Recognizing an acidic loop surface on a DUF1540 protein with an antibody Fv

The target, a DUF1540 domain-containing protein from Eubacteriales, offers a site made mostly of loops, where several glutamates lie near a short helix bearing an arginine. A binder must accommodate both charges and repay the cost of stripping water from polar groups. All structures here are computed, and each edit's effect is inferred from those models rather than measured.

Target: MPFLSCSAVKCIYNEDNYCRKGDILVEGNQAQEACETCCSSFREDEGGMTAKNSAGEPSGKIQVDCTACNCRYNENEKCQAGQIAIAGSSACQCRQTECSTFSKE

Starting Fv: VH: QVHLQQSGAELLRPGTSVKMSCKASGYDFSKYYIGWTKQRPGHGLEWIGDISAEYDEINYNEKFKGKATLTADKSSSTAYMQFSSLTSEDSAIYYCARSDSPASAHHRLAYWGQGTSVTVSS VL: DIILTQDELSNPVTSGESVSISCRSSKSLLFDSGKDRLNWFLQRPGQSPQLLIYLASSRYSGVSDRFSGSGSGTDFTLEISRVKAEDVGVYYCQQVLETPYTFGGGTKLEIK

Here is the predicted structure of the unmutated complex.
């Protein structure tokens, strides 16, 4: 399970660049570049939602399912990277995020 | 082969509306965004918006909200754009386009329709 | 909105020579710590736009290696080596960093 850093600070699951959701899905079918991936688990803060918190741990690990089959870290639609970064500090929608760790085989 | 076939040229009067189509073939229509771009003669290109049937998502350039309406019909693999309250400034060529990836609406816009010419007579 | 400025070419281009086309952005196009969100298109007379370059410097599949993109942040260049008659048209840059996605005004390439 990768260590996750997430800069999508408008996501309801984001706390101090960690994800409070125990798992995420990265979409990226046929992606050739990181910008063609996204965190489809992203949800903009609409108030009232509570998620499990793992903030404060730089080594926080989560399950990452991934459809970006062109990525070198993808194995059977699961991410095998040691660390991953989700980018999109101004994102208000999942499509404005990306997996910046994406690397084409 | 990915192909986008757009509807034919339109000659319209001010104050009316027009609905143009973009029929997709050679791929799973529902899984990709279709974007729309306006090209006025001598004025370059403007992004209007995009639509995805997969995500039930429509995004508009604020300039075109209330003017343009984007829809999609999965059963016919066709995206539509309707313009209302036409003026002479709406006279342009309108393109539909698809990116090379399902997750991206606007990176690698590799597949373009042939364009629909709209002329609004004054 | 992000404004993209493209200069006109000041001189006709001789076939077989190189030309550089500039695009300047009112705001940095760098996405976080990743790549610049800039596309280049060619529109030949009477045709739809054709994607040449994405992410400022990545050449799209099937595009001639005579085309290369460079630059970062706010200043970008499309270079065309050994210009041919088929390169005639209008070149547009496009930013895809943030909505509304915007295009430059275009740079017309003519051969003398």
């Amino acid at each position: 399970m990768p260590f996750l850093s997430c800069s999508a600070v408008k996501c309801i699951y984001n706390e101090d660049n960690y994800c409070r959701k125990g798992d995420i899905l990265v979409e990226g079918n046929q992606a050739q570049e990181a910008c063609e991936t996204c965190c489809s688990s992203f949800r903009e803060d609409e108030g009232g939602m509570t998620a499990k918190n793992s903030a404060g741990e730089p080594s926080g690990k989560i399950q990452v399912d991934c459809t970006a089959c062109n990525c070198r870290y993808n194995e059977n639609e699961k991410c095998q990277a040691g660390q991953i970064a989700i980018a999109g500090s101004s994102a208000c929608q999942c499509r404005q995020t990306e997996c910046s760790t994406f690397s084409k085989e | 082969q990915v192909h986008l076939q757009q509807s034919g040229a339109e000659l319209l009067r001010p104050g009316t509306s027009v609905k143009m189509s973009c029929k997709a073939s050679g791929y799973d229509f529902s899984k990709y965004y279709i974007g729309w771009t306006k090209q006025r003669p001598g004025h370059g290109l403007e992004w209007i918006g995009d639509i995805s049937a997969e995500y039930d998502e429509i995004n508009y350039n604020e300039k075109f909200k209330g003017k343009a309406t984007l829809t999609a019909d999965k059963s016919s693999s066709t995206a539509y754009m309707q313009f209302s309250s036409l003026t002479s400034e709406d006279s342009a060529i309108y393109y539909c386009a698809r990116s090379d990836s399902p997750a991206s609406a606007h990176h690698r816009l590799a597949y373009w329709g042939q364009g629909t010419s709209v002329t609004v007579s004054s | 909105d992000i404004i993209l400025t493209q200069d006109e070419l000041s001189n006709p281009v001789t076939s077989g020579e190189s030309v550089s086309i500039s695009c300047r952005s009112s705001k940095s196009l760098l996405f976080d710590s990743g790549k610049d969100r800039l596309n280049w298109f060619l529109q030949r007379p009477g045709q739809s736009p054709q994607l040449l370059i994405y992410l400022a410097s990545s050449r799209y599949s099937g595009v001639s290696d005579r085309f290369s993109g460079s630059g970062s942040g706010t200043d970008f260049t499309l270079e065309i080596s050994r210009v041919k008659a088929e390169d005639v048209g209008v070149y547009y840059c496009q930013q895809v960093l943030e909505t509304p996605y915007t295009f430059g005004g275009g740079t017309k390439l003519e051969i003398k």

Numbering is sequential along each chain. Binder residues are marked heavy-chain or light-chain, and unmarked residues belong to the target. The starting Fv serves initially as the current lead.

1. Heavy-chain S104G removes a CDR-H3 side chain that rests against Glu36. The predicted effect on binding is favorable, and the edit is kept. The glycine only grazes Cys38, Arg95 and Gln96, while light-chain Tyr101 gains a hydrogen bond to Gln96. Some contacts elsewhere disappear, but glycine may let the loop settle more comfortably.

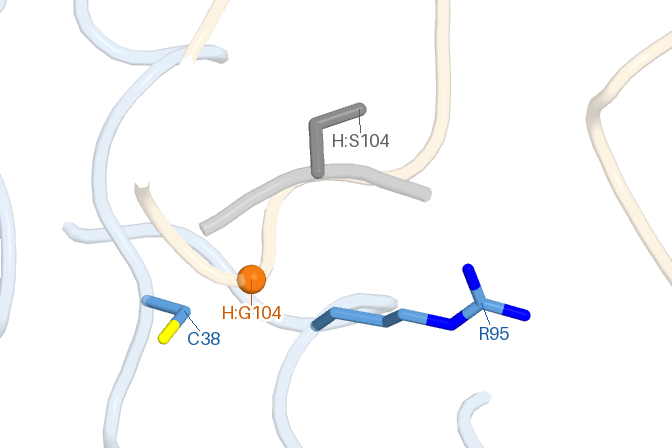
Heavy-chain S104G near Cys38 and Arg95, with the old binder laid onto the new pose; in close-ups, old side chains are gray, new ones orange and target residues blue. In every panel, a dashed line is a polar contact in that particular model; only those that persist from model to model count as bonds in the text.

2. Heavy-chain S101G and H106K replace residues lying against Glu36 and Arg95, respectively. This binder is predicted to underperform the current lead by far. No reliable pose emerges; lysine may be repelled by Arg95, or another glycine may leave the loop too flexible.

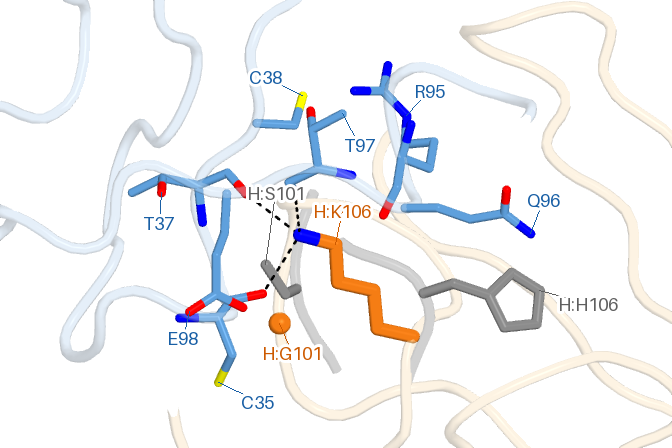
Heavy-chain H106K and S101G, with target residues including Cys35, Thr37 and Arg95.

3. Heavy-chain G104S, A105S and L109I accompany light-chain Y101I. Heavy-chain Gly104 skims the target, heavy-chain Ala105 bonds backbone to backbone with Arg95, heavy-chain Leu109 has no steady contact, and light-chain Tyr101 hydrogen-bonds to Gln96. The computed verdict is a large loss. The complex cannot be placed confidently, perhaps because the serines crowd a close backbone approach.

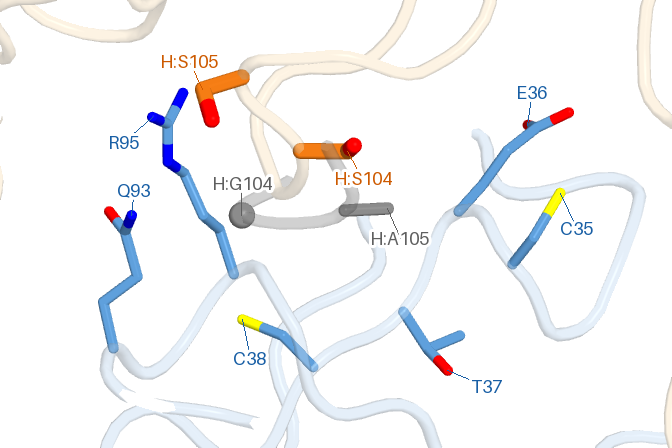
Heavy-chain G104S and A105S laid onto the earlier pose, near Glu36, Cys38 and Arg95.

4. Heavy-chain Y55F and light-chain T99E alter residues that brush Glu27 and Ser40, and Gln93 and Gln96, respectively. The pair is expected to improve binding and is carried forward. The phenylalanine finds no steady partner, but the glutamate forms a salt bridge with Arg95. Charge pairing is a plausible, though not isolated, cause.

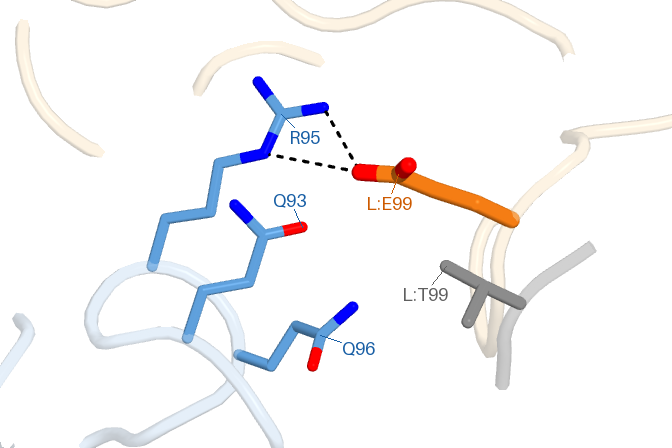
Light-chain T99E beside Gln93, Arg95 and Gln96.

5. Heavy-chain S101G, P102A and R108S join light-chain L55I. The original residues touch, in order, Glu36, Asn29, Gln32 and Glu36, and Glu33 and Cys35. Modelled association seems to deteriorate. The isoleucine preserves its contacts, but glycine and alanine scarcely reach the target, and serine reduces the Glu36 salt bridge to a hydrogen bond. Light-chain Lys35 also loses its bridge to Glu33, so weaker charge pairing may contribute.

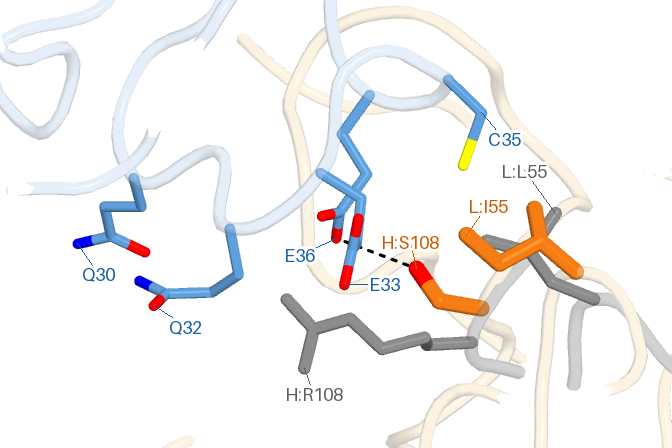
Light-chain L55I and heavy-chain R108S with Gln32, Glu33, Cys35 and Glu36.

6. Heavy-chain I34L, S99P and A103V come with light-chain S58K. The first two positions lack steady contacts, the alanine touches Thr37, and the light-chain serine grazes Glu33. Given these edits, the model expects improved binding, and all four are kept. Valine now fits against Glu27, Glu36, Thr37 and Cys38, and lysine forms a salt bridge with Glu33. Fuller packing and added charge attraction probably both help.

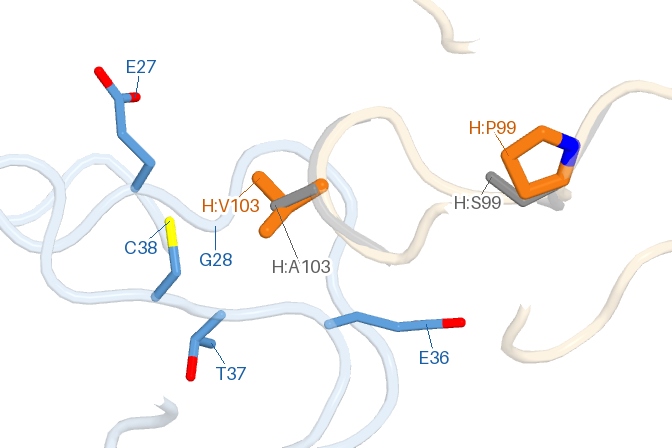
Heavy-chain A103V and S99P with Glu27, Glu36, Thr37 and Cys38.

7. Heavy-chain E54Y replaces an acid without a steady partner. Light-chain D32E lengthens one that hydrogen-bonds to Ser7, Ser89 and the Gly88–Ser89 backbone. The predicted effect is favorable, and both edits enter the current lead. Tyrosine lies against Glu27 and hydrogen-bonds to it, while glutamate retains the polar network and adds packing on Ala87 and Ser89. Removing a negative charge near Glu27 may also help.

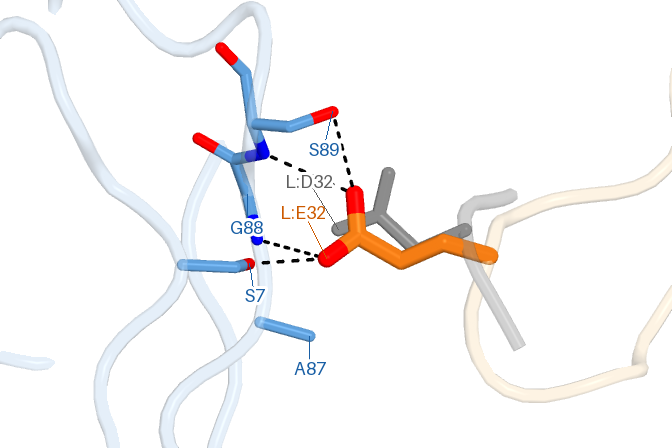
Light-chain D32E with Ser7, Ala87, Gly88 and Ser89.

8. Heavy-chain Y32E and Y54F replace tyrosines that hydrogen-bond to Gln30 and Glu27, respectively. The resulting binder is predicted to fall short of the current lead. The glutamate makes no steady contact, and the phenylalanine keeps only the packing on Glu27. The two missing hydrogen bonds likely account for the decline.

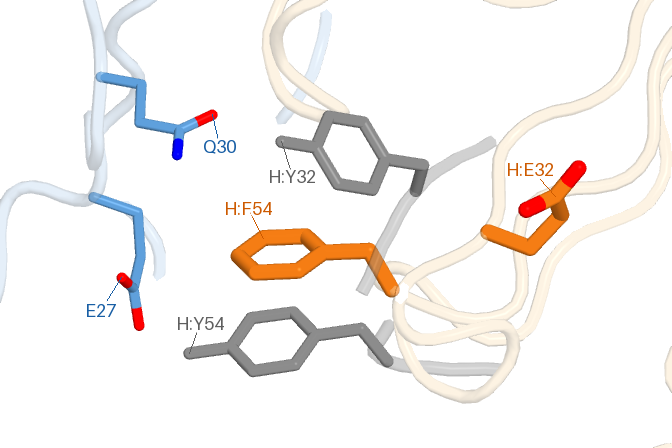
Heavy-chain Y54F and Y32E with Glu27 and Gln30.

9. Light-chain F31M exchanges a ring resting on Ala87 and Glu98 for a flexible chain. The computed verdict is a large loss. Methionine touches the same residues, so local contacts do not explain the result. Heavy-chain packing on Asn29, Gln32 and Arg95 shifts, suggesting that the rigid ring helps seat the whole Fv.

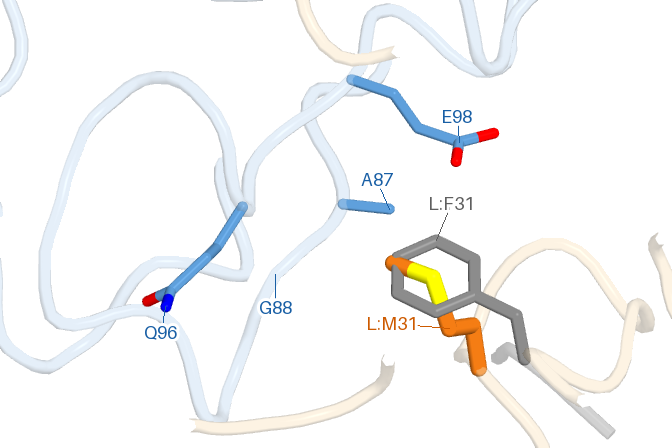
Light-chain F31M with Ala87, Gly88, Gln96 and Glu98.

10. Heavy-chain Y33W and E57D combine with light-chain L55R and E99N. The tyrosine packs against Arg95, the heavy-chain glutamate grazes Cys94 and Arg95, the leucine covers Glu33 and Cys35, and the light-chain glutamate pairs with Arg95. The set is expected to weaken binding sharply. No dependable pose remains, possibly because three neighbors of Arg95 change at once.

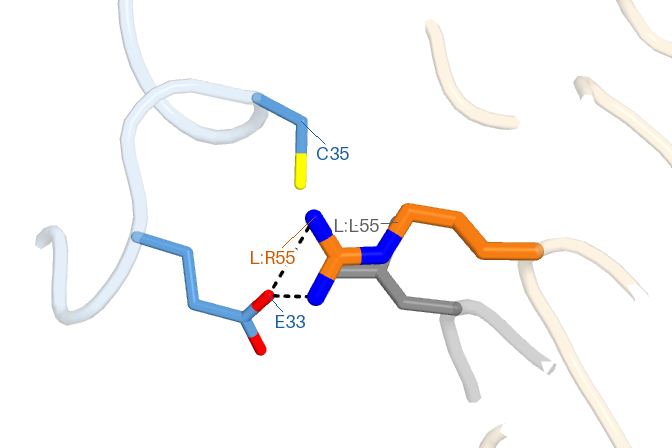
Light-chain L55R beside Glu33 and Cys35.

11. Heavy-chain Y54R replaces the tyrosine bonded to Glu27, and light-chain R37Q removes the salt bridge to Glu98. Modelled association seems to deteriorate severely, and the pose becomes uncertain. An arginine offered to one glutamate apparently cannot make up for two established interactions.

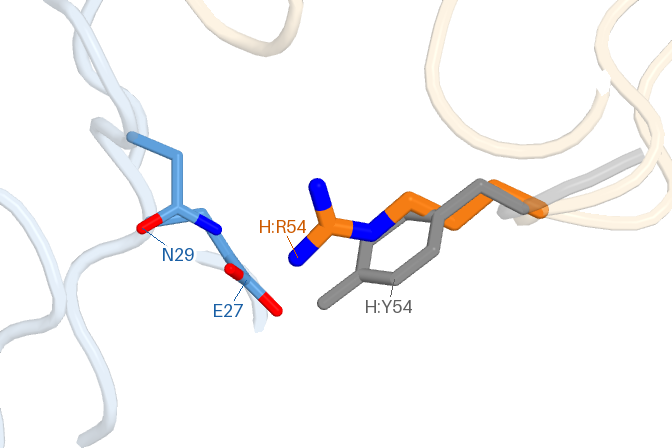
Heavy-chain Y54R laid onto the earlier pose, near Glu27 and Asn29.

12. Heavy-chain Y32R and light-chain K58H alter the hydrogen bond partner of Gln30 and a salt bridge partner of Glu33. The model expects greatly diminished binding. Arginine still bonds to Gln30, but histidine offers Glu33 only a hydrogen bond. Being shorter and mostly neutral, it is probably a poor substitute for lysine.

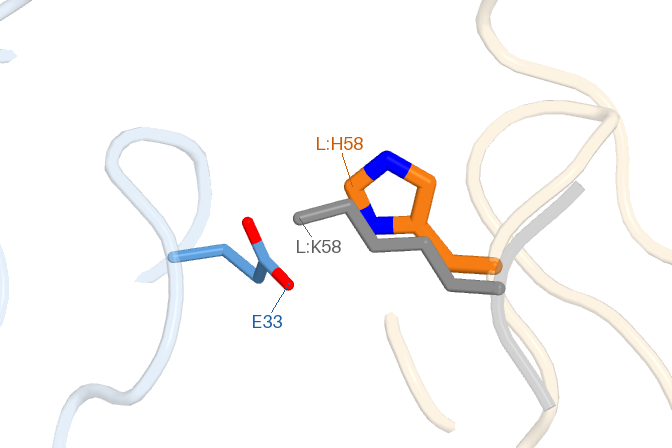
Light-chain K58H beside Glu33.

13. Light-chain E32D shortens the acid that holds Ser7 and the Ala87–Ser89 loop, while light-chain E99M neutralizes the one paired with Arg95. The predicted effect is strongly unfavorable. Aspartate keeps its bonds to Gly88 and Ser89 but loses Ser7 and the packing, and methionine merely leans on Arg95. Either loss could be responsible.

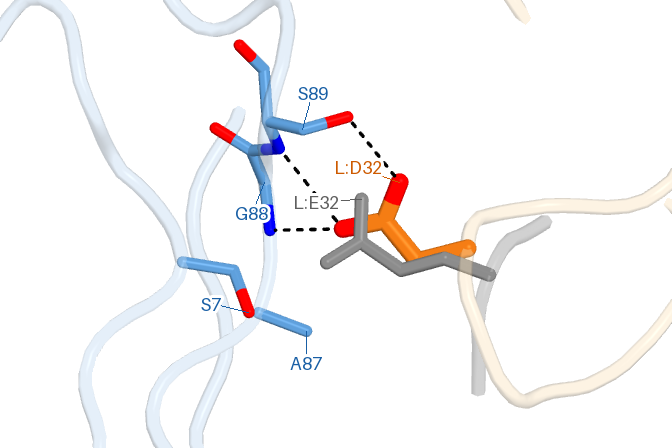
Light-chain E32D with Ser7, Ala87, Gly88 and Ser89.

14. Heavy-chain L34M and G104A accompany light-chain E32D and E99T. The leucine has no steady contact, the glycine skims Cys35 and Glu36, and the glutamates hold the Ser89 region and Arg95. This binder is predicted to trail the current lead badly. Alanine meets Glu36, but aspartate again misses Ser7 and threonine hardly reaches Arg95, so the same two anchors may be at fault.

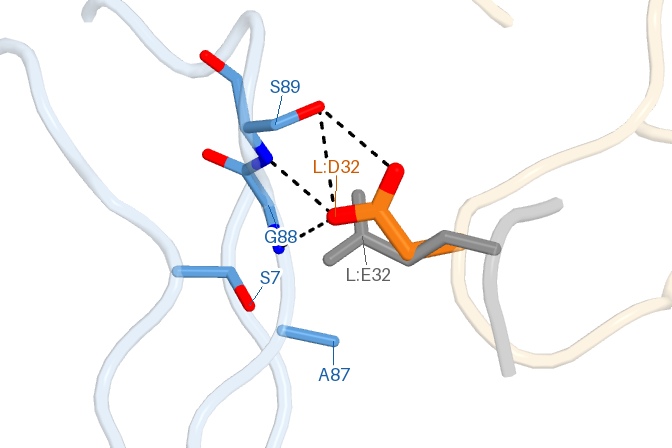
Light-chain E32D against Ser7 and the Ala87–Ser89 loop.

15. Light-chain K58S alone removes the lysine that lies along Glu33 and pairs with its charge. The computed verdict is a large loss. Serine makes no steady contact. This isolated reversal supports a contribution from lysine in step 6, probably through both reach and charge.

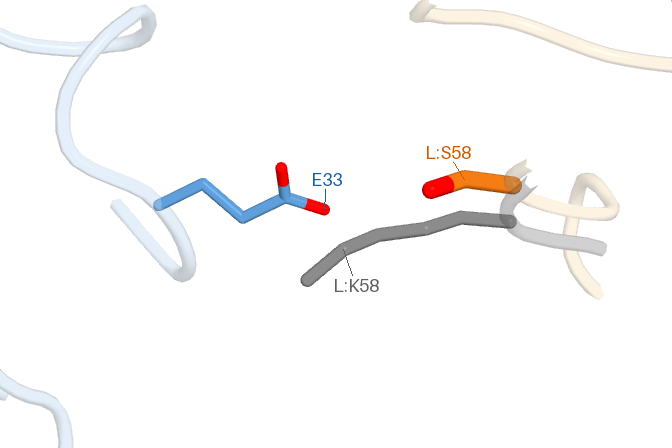
Light-chain K58S beside Glu33.

16. Heavy-chain F55S removes a ring now resting on Glu27, and heavy-chain R108Y replaces the arginine that touches Gln32 and bridges to Glu36. The pair is expected to weaken binding. Serine loses contact and tyrosine lies on Cys35. Heavy-chain Asp100 ends up close to Glu36, as in step 5, suggesting that the arginine buffers two like charges.

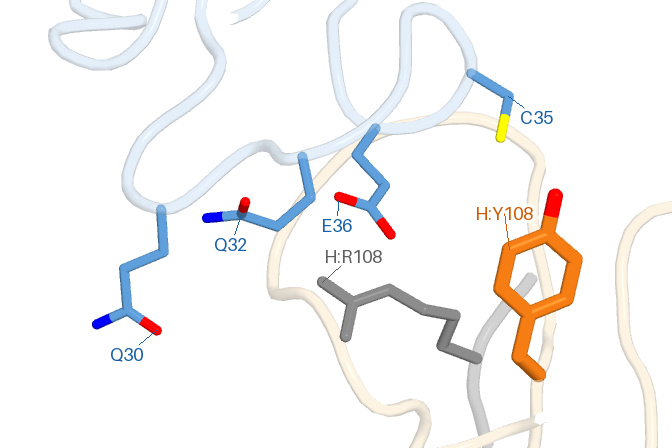
Heavy-chain R108Y with Gln30, Gln32, Cys35 and Glu36.

17. Heavy-chain R108G removes that same partner of Gln32 and Glu36, while light-chain E32D shortens the acid at Ser7 and Ala87–Ser89. Modelled association seems to deteriorate markedly. Glycine has no steady contact, and aspartate holds Gly88 and Ser89 but neither Ser7 nor Ala87. Both losses may matter.

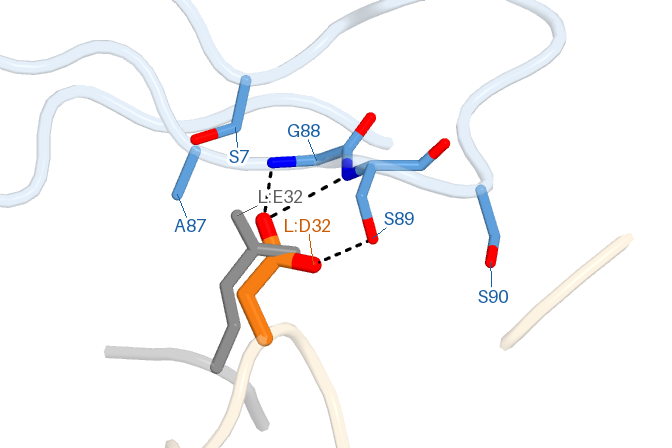
Light-chain E32D with Ser7, Ala87, Gly88, Ser89 and Ser90.

18. Heavy-chain Y32W replaces the hydrogen bond partner of Gln30, and light-chain F31S removes the ring on Ala87 and Glu98. The model expects much poorer binding. Tryptophan touches Gln30 without bonding, and serine loses contact. In light of step 9, the missing phenylalanine is a likely contributor.

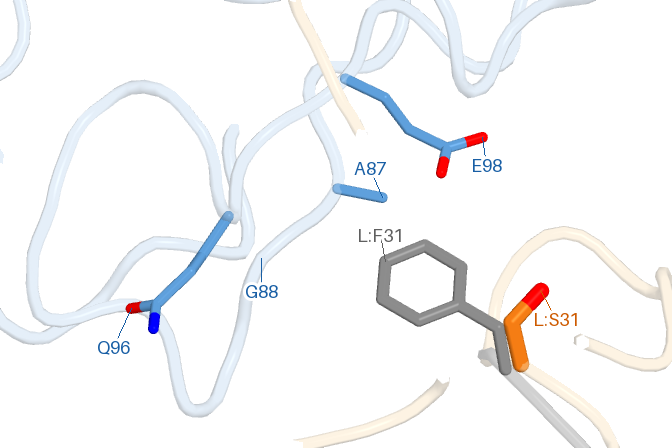
Light-chain F31S with Ala87, Gly88, Gln96 and Glu98.

The best design is the product of step 7, with a confidently modelled interface and predicted binding far better than the start. It carries heavy-chain I34L, E54Y, Y55F, S99P, A103V and S104G, and light-chain D32E, S58K and T99E.

Final Fv: VH: QVHLQQSGAELLRPGTSVKMSCKASGYDFSKYYLGWTKQRPGHGLEWIGDISAYFDEINYNEKFKGKATLTADKSSSTAYMQFSSLTSEDSAIYYCARPDSPVGAHHRLAYWGQGTSVTVSS VL: DIILTQDELSNPVTSGESVSISCRSSKSLLFESGKDRLNWFLQRPGQSPQLLIYLASKRYSGVSDRFSGSGSGTDFTLEISRVKAEDVGVYYCQQVLEEPYTFGGGTKLEIK

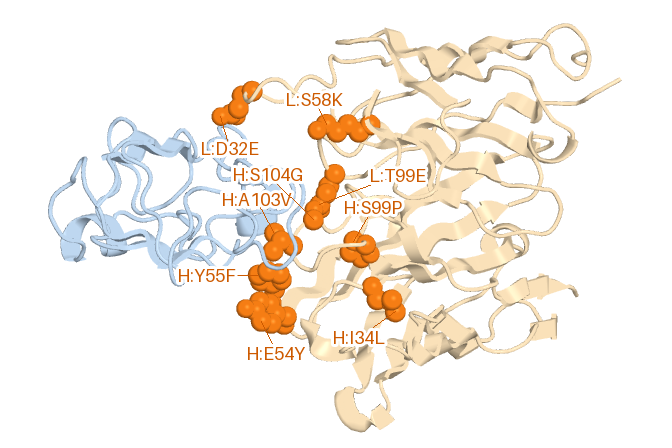
The final complex, target pale blue and binder pale orange, with side chains that differ from the start as orange spheres.

The predictions favor long, charged side chains matched to individual partners: light-chain Lys35 and Lys58 at Glu33, light-chain Arg37 at Glu98, heavy-chain Arg108 at Glu36, and light-chain Glu99 with heavy-chain Asp50 at Arg95. Light-chain Glu32 spans Ser7 and the Gly88–Ser89 backbone. Shape is supplied by light-chain Phe31 on Ala87 and Glu98, heavy-chain Val103 against Glu27 and Glu36–Cys38, and an unencumbered heavy-chain Gly104. Heavy-chain Tyr32 and Tyr54 provide hydroxyls for Gln30 and Glu27.

Single edits support light-chain Phe31, light-chain Lys58 and heavy-chain Gly104; the other preferences rest on combined edits or modelled contacts. The predictions disfavor shortening or neutralizing the charged anchors, stripping those tyrosine hydroxyls, or trading the light-chain Phe31 ring for a small or flexible side chain.